Researcher: The target is a gp53-like domain-containing protein from Pantoea.

Target sequence: NLGLGEAAIRNGITALDSDDGWMSVPVSIGGKVRNIIIQWGTWRSGTTADNYKCNITFPIPFPVKCACVTTSTGVSTPDYEFSSAYRSLRQQVSIGSPGRTGADAHFFIESGDVGHSRCFSWLAIGF

Starting minibinder: VSSDDYDNPYSNNTRRRRRLQAMLLRLLARVEELARGSSDEDEREIYAAAIAAIFNLIEALASYQ

Structure prediction before any mutation:
Amino acid sequence: NLGLGEAAIRNGITALDSDDGWMSVPVSIGGKVRNIIIQWGTWRSGTTADNYKCNITFPIPFPVKCACVTTSTGVSTPDYEFSSAYRSLRQQVSIGSPGRTGADAHFFIESGDVGHSRCFSWLAIGF
Amino acid sequence: VSSDDYDNPYSNNTRRRRRLQAMLLRLLARVEELARGSSDEDEREIYAAAIAAIFNLIEALASYQ
Repeated sequence: NLGLGEAAIRNGITALDSDDGWMSVPVSIGGKVRNIIIQWGTWRSGTTADNYKCNITFPIPFPVKCACVTTSTGVSTPDYEFSSAYRSLRQQVSIGSPGRTGADAHFFIESGDVGHSRCFSWLAIGF
Repeated sequence: VSSDDYDNPYSNNTRRRRRLQAMLLRLLARVEELARGSSDEDEREIYAAAIAAIFNLIEALASYQ
């Protein structure tokens, strides 16, 4: 939970303040009210493997499109902690072209780095 | 008994905040690229609003709240 949802609700911005959540910021563009939506969440591996084919599902669909998604990888649950014991681990996340409802992702771990629960946080913006 | 890492809530919260800041900066850079590459004026205006929203969140995180 990023804490953004609570602040948004208190300021009149619509949000779901949850571990996987969203916020919607109304803006005026060309005389029309449009919504900029930011969504967030966490993917967790469960059991371990070298490479993971996984999927991000957004808490709500973007009305028009998802512009982009960024990620941050972690090792331990629940904290995404990247302790000194895990600093040498090589891991990457590749996000496919996102749709309105989510994105396919590939979590890559170098051979020999298996045996640890993995996770990544993601942050998406769209409209 | 107590260790620096186990008894220091700033260690974990600082890591989470740092990760969020890095993610927001990457998101900002990606939206700026999309705005520069867009030939649709309406789309560019939407991206400009998105850039402003992301920037405001980055500023909010810099306040240490």

Modeller: Every structure and effect described here is a computed prediction, not a measurement.

Researcher: What happens with M23W in the binder's helix 2 and I46V in helix 3?

Modeller: Predicted binding is much weaker. Binder Met23 lies against target Thr71, Ser72 and Ser121 to Leu123, while binder Ile46 meets target Ile29, Arg34 and Phe127. The candidate has no reliable placement. Tryptophan may be too bulky or valine too short, but their effects can't be separated.

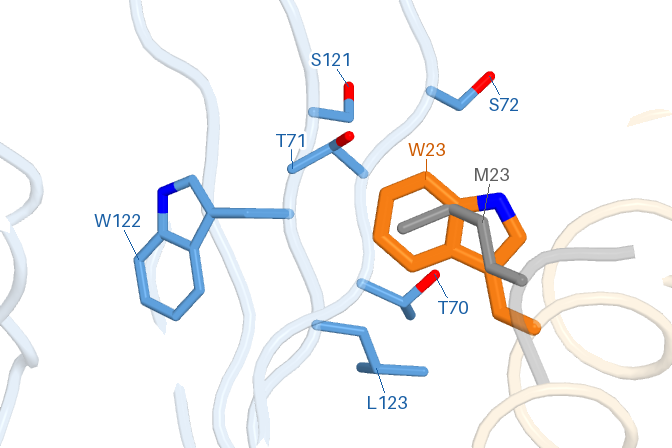
M23W is shown with the old side chain gray, the new one orange, and target Thr70 to Ser72 and Ser121 to Leu123 blue. Each close-up shows one of several predicted models, with close polar atoms joined by dashes; a bond that most other predictions lack is treated as absent in the text.

Researcher: What about R30H in helix 2 with Y47S in helix 3?

Modeller: The modelled interface deteriorates sharply. Binder Arg30 originally rests on target Cys68, and binder Tyr47 grazes target Lys65 and Ala67. The new arrangement is too uncertain to show which substitution matters.

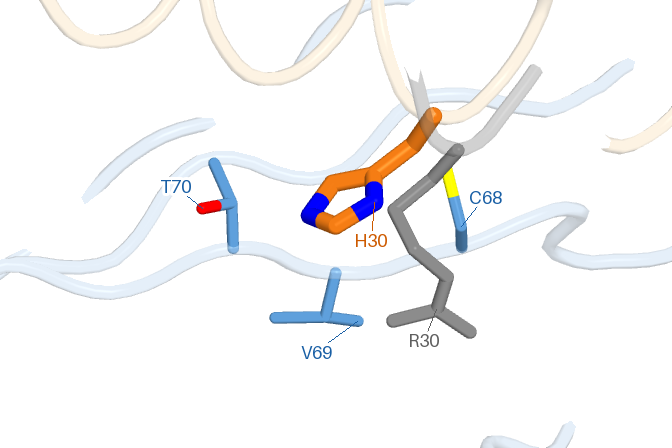
R30H appears beside target Cys68, Val69 and Thr70.

Researcher: And M23Q with L57I in helix 3?

Modeller: Predicted binding is weaker, so the starting design remains the baseline. Of the methionine's target partners, Gln23 keeps only Ser72 and Leu123, perhaps because a polar amide suits that surface less well. Binder Ile57 still meets the target's Met23, but the binder shifts, and either substitution could contribute.

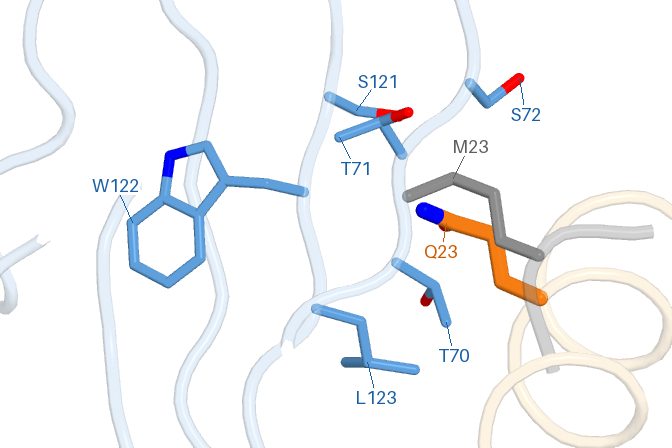
M23Q is shown among target Thr70 to Ser72 and Ser121 to Leu123.

Researcher: What does A53L do in helix 3?

Modeller: The modelled interface improves, and this candidate becomes the baseline. Alanine hardly reaches target Ile36, whereas leucine settles against target Val25, Ile36 and Ile38. The longer nonpolar side chain probably fills spare room over these hydrophobic strand residues.

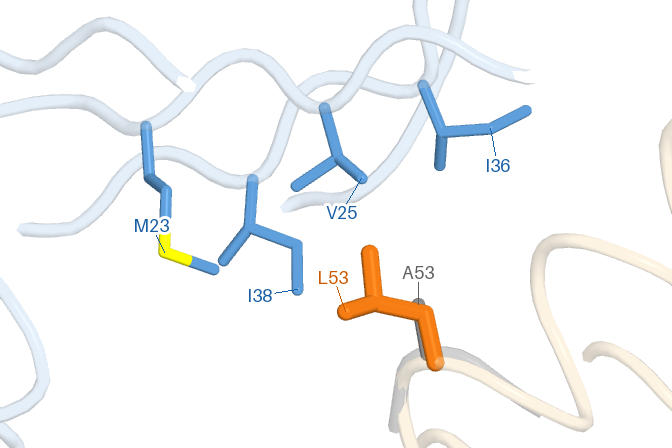
A53L is shown with target Met23, Val25, Ile36 and Ile38.

Researcher: With Leu53 in place, how does Y10F in helix 1 fare?

Modeller: Predicted binding is essentially unchanged. Neither ring makes lasting contact with the target, so the hydroxyl seems to matter little.

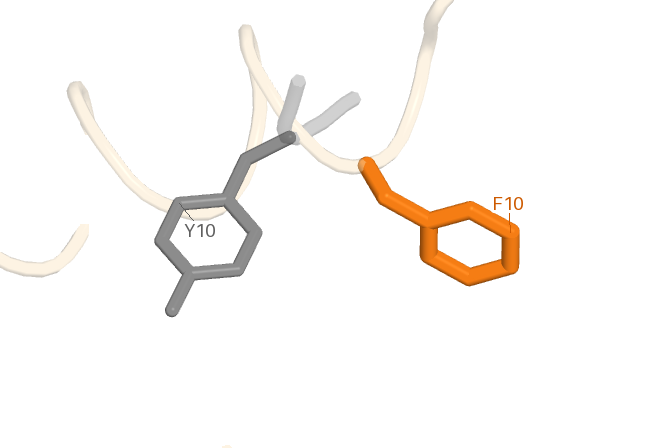
Y10F is shown with no target residue near enough to draw.

Researcher: What about L20M in helix 2 with L61V in helix 3?

Modeller: The modelled interface holds level. Binder Met20 brushes target Leu123, where the baseline's leucine has no stable contact, and binder Val61 loses a faint touch on target Leu2. Both positions look peripheral.

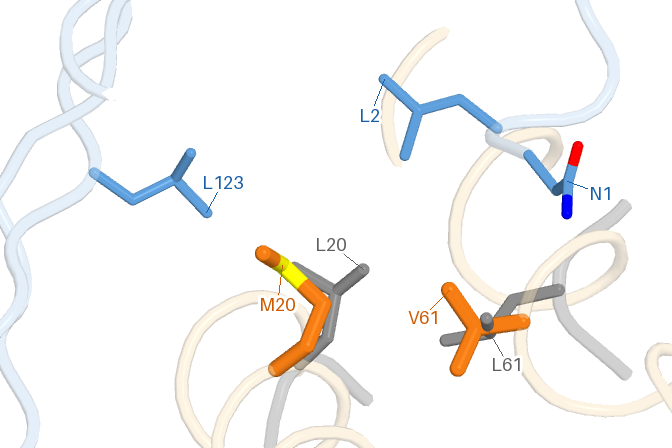
L20M and L61V appear with target Asn1, Leu2 and Leu123.

Researcher: And if L20M comes with the neighbouring R19T?

Modeller: Predicted binding stays about the same. Binder Met20 now sits against target Leu123. Binder Thr19 keeps arginine's marginal contact with target Ser72 but not with Tyr80. Neither substitution is carried forward.

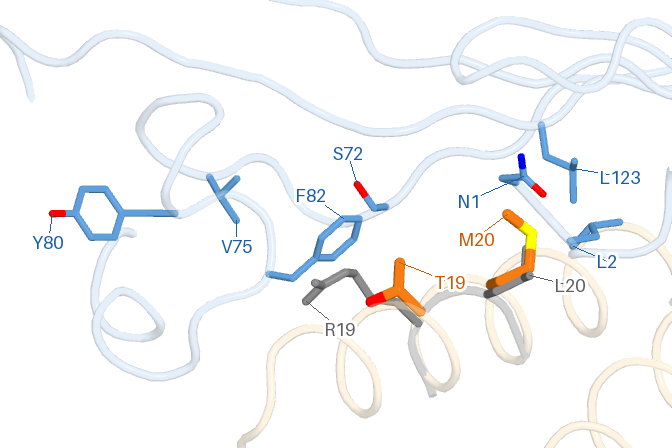
R19T and L20M are shown with target residues including Ser72, Tyr80 and Leu123.

Researcher: What does Y6F do in helix 1?

Modeller: It makes no appreciable difference to predicted binding. Neither tyrosine nor phenylalanine engages the target consistently here, though binder Arg19 gains fuller contact with target Ser72.

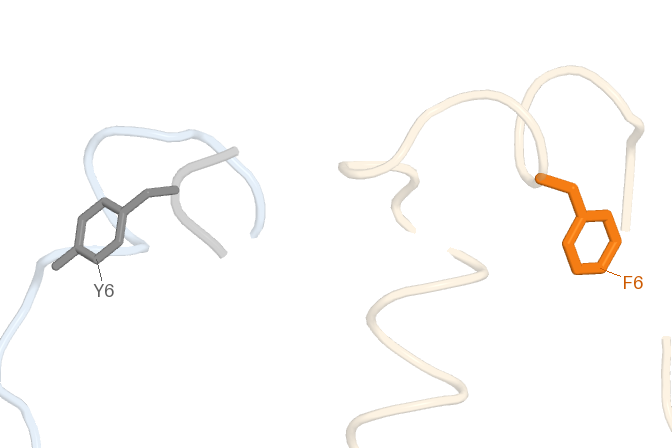
Y6F is shown with the old binder laid onto the new pose and no target residue close enough to draw.

Researcher: How about V31F in helix 2?

Modeller: Predicted binding is far weaker. Valine only skims target Cys68 and Ile125. Phenylalanine presses on target Ala67 and Ile125, and other helix 2 contacts form, but binder Leu57 leaves target Met23. The ring may be too large to fit without disturbing how the helices sit.

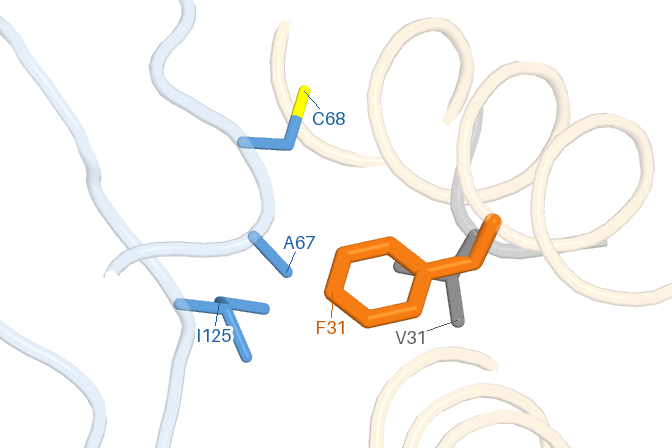
V31F appears beside target Ala67, Cys68 and Ile125.

Researcher: And L34W, a turn further along?

Modeller: The modelled interface deteriorates badly. Leucine rests on target Ala67, which tryptophan scarcely touches despite its size. A broad, rigid ring probably can't tuck in as leucine does.

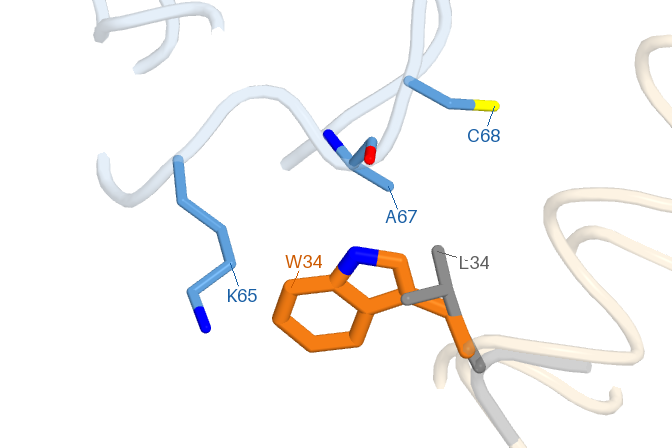
L34W is shown with target Lys65, Ala67 and Cys68.

Researcher: What about V1I at the binder's N-terminus with E43T in helix 3?

Modeller: Predicted binding is comparable to the baseline's. Position 1 has no lasting target contact either way. Threonine gives up binder Glu43's salt bridge to target Lys65, with some repacking elsewhere, so that charge pair appears dispensable.

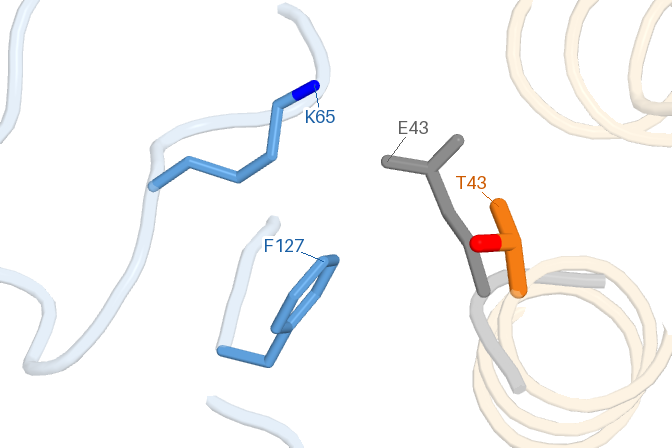
E43T is shown with target Lys65 and Phe127.

Researcher: What does the charge reversal R30E do?

Modeller: The modelled interface is much the same. Glutamate lies against target Cys68 as arginine does, suggesting that this contact doesn't need a positive charge. The baseline keeps Arg30.

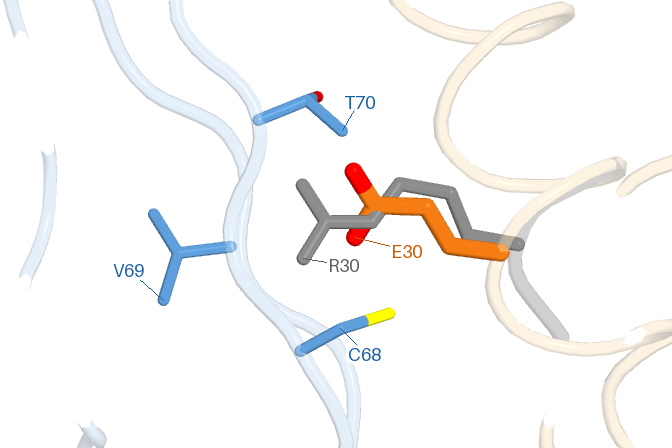
R30E appears beside target Cys68, Val69 and Thr70.

Researcher: How does L34Y fare?

Modeller: Predicted binding is much weaker. Tyrosine meets target Cys68 as well as Ala67, but binder Leu57 loses target Met23. With both tyrosine and tryptophan faring poorly, this site seems ill suited to large aromatic side chains, even when they add local contact.

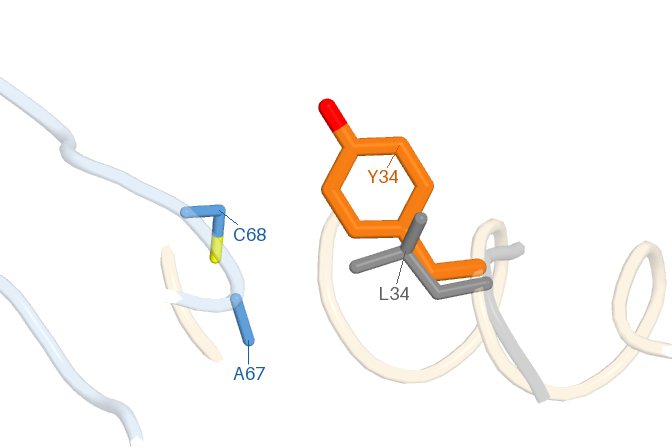
L34Y is shown with target Ala67 and Cys68.

Researcher: And L27V in helix 2 with D42N in helix 3?

Modeller: The modelled interface deteriorates. Binder Leu27 spans target Cys68, Thr70, Leu123 and Ile125, and the shorter valine misses Cys68. Binder Asn42 also loses aspartate's slight touch on target Ile29. Reduced reach at position 27 is a plausible cause, though the pairing leaves that open.

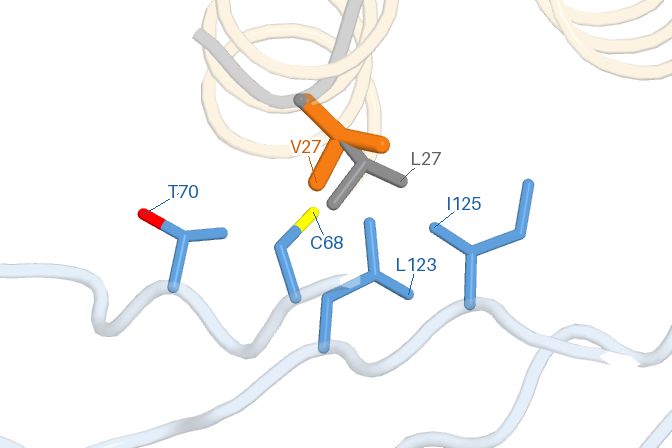
L27V is shown among target Cys68, Thr70, Leu123 and Ile125.

Researcher: What happens with V31W?

Modeller: Predicted binding is far weaker. Valine's light contact with target Cys68 and Ile125 gives way to a complex with no dependable arrangement. Together with V31F, this suggests there is little room at position 31.

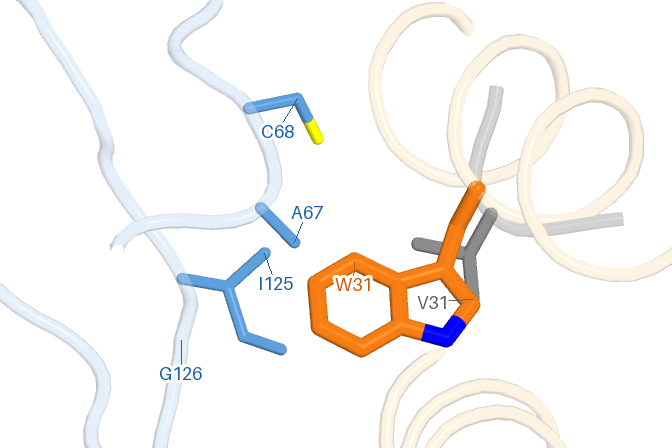
V31W appears with target Ala67, Cys68, Ile125 and Gly126.

Researcher: What about L24K in helix 2 with D42S?

Modeller: The modelled interface deteriorates greatly. Binder Leu24 leans on target Leu123, which lysine only grazes. Binder position 42 stays marginal, with serine brushing target Ile29 and Arg34. Placing a charge beside a hydrophobic patch is the likelier cost, but it isn't isolated.

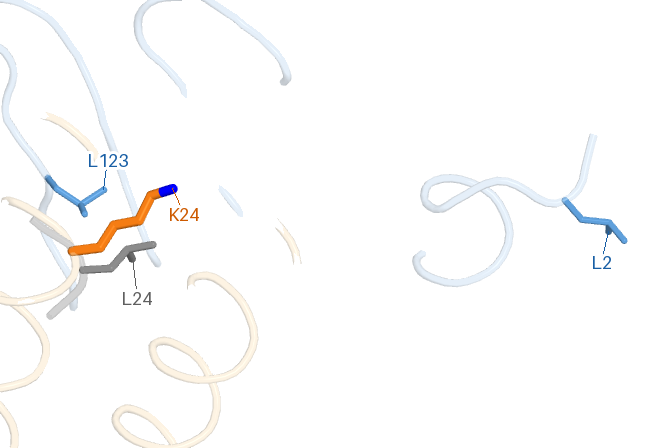
L24K is shown with target Leu2 and Leu123.

Researcher: And L27F together with L53K?

Modeller: Predicted binding is much weaker, so the baseline still carries only A53L. Both leucines cover largely nonpolar target strands, around Ile125 and Ile36 respectively, and the candidate can't be placed with confidence. Phenylalanine might crowd its site, lysine might bury a charge, or both.

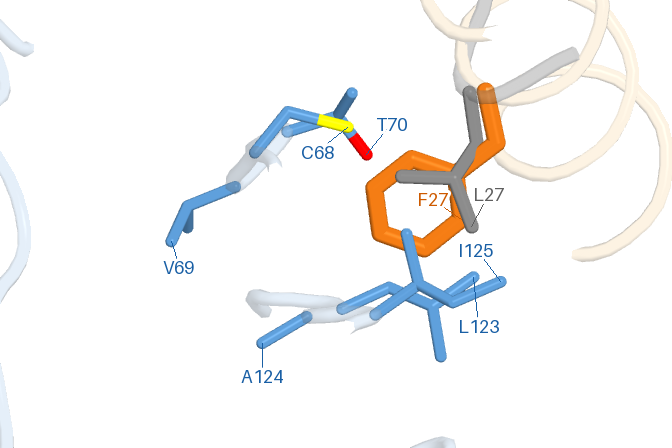
L27F appears among target Cys68 to Thr70 and Leu123 to Ile125.

Researcher: What do P9F and Y10F do together in helix 1?

Modeller: Predicted binding is stronger, and both substitutions join the baseline. Binder Pro9 has no stable target contact, but Phe9 nestles against target Met23, Ile38, Trp40 and Leu123, a hydrophobic patch that should suit an aromatic ring. The binder shifts: its Tyr6 meets target Met23 as its Leu57 lets go, its Asn8 reaches target Ala15, and its Asn12 hydrogen-bonds to target Asp17. Binder Phe10 remains uninvolved, and Y10F alone is neutral, so P9F is the probable source of the gain. Removing proline may also free the local backbone.

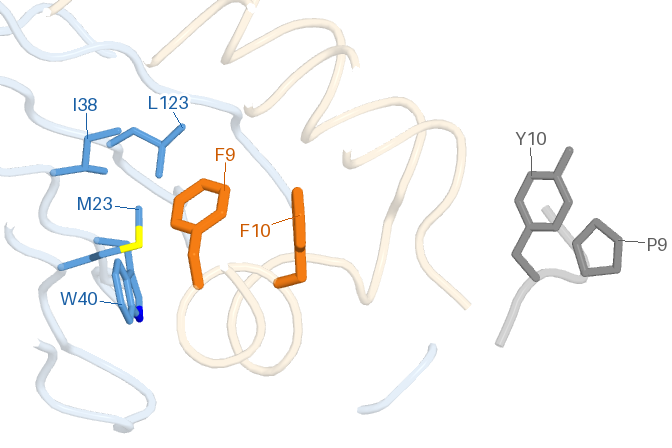
P9F and Y10F are shown with target Met23, Ile38, Trp40 and Leu123, with the old binder laid onto the new pose.

Researcher: Which design is best overall?

Modeller: The one carrying P9F, Y10F and A53L. Its predicted binding is far stronger than the starting design's, and its interface is modelled with confidence.

Final sequence: VSSDDYDNFFSNNTRRRRRLQAMLLRLLARVEELARGSSDEDEREIYAAAIALIFNLIEALASYQ

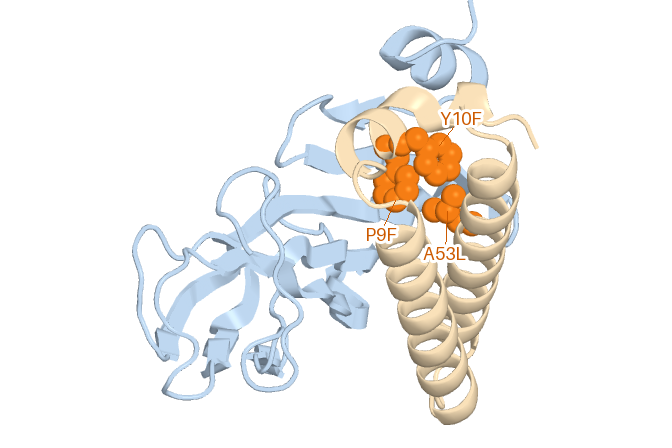
The whole final complex is shown with the target pale blue, the binder pale orange, and the side chains changed by P9F, Y10F and A53L as orange spheres.

Researcher: What does this target want from a binder?

Modeller: The predictions favor nonpolar side chains sized to fit across its strands. From binder helix 2, that means a flexible methionine at 23 against target Thr71, Ser72 and Ser121 to Leu123, plus leucines at 24, 27 and 34 on target Leu123, Ile125 and Ala67 respectively. From helix 3, it means Ile46 by target Ile29 and Phe127, and a leucine at 53 reaching target Val25, Ile36 and Ile38. From helix 1, it means an aromatic ring at 9 beside target Trp40. Of these, the evidence is most direct for positions 34 and 53, which are substituted on their own.

Polar contacts surround this core, including hydrogen bonds from binder Asn12, Arg19 and Arg26 to target Asp17, Ser72 and the Thr71 backbone. The charges at binder positions 19, 30 and 43 look replaceable, at least before helix 1 engages.

The predictions disfavor large aromatics at binder positions 31 and 34. Less certainly, because the substitutions come in pairs, they also disfavor lysine at 24 or 53, glutamine or tryptophan at 23, and a shorter or bulkier residue at 27. Added bulk seems to help where it reaches a hydrophobic patch with room to receive it.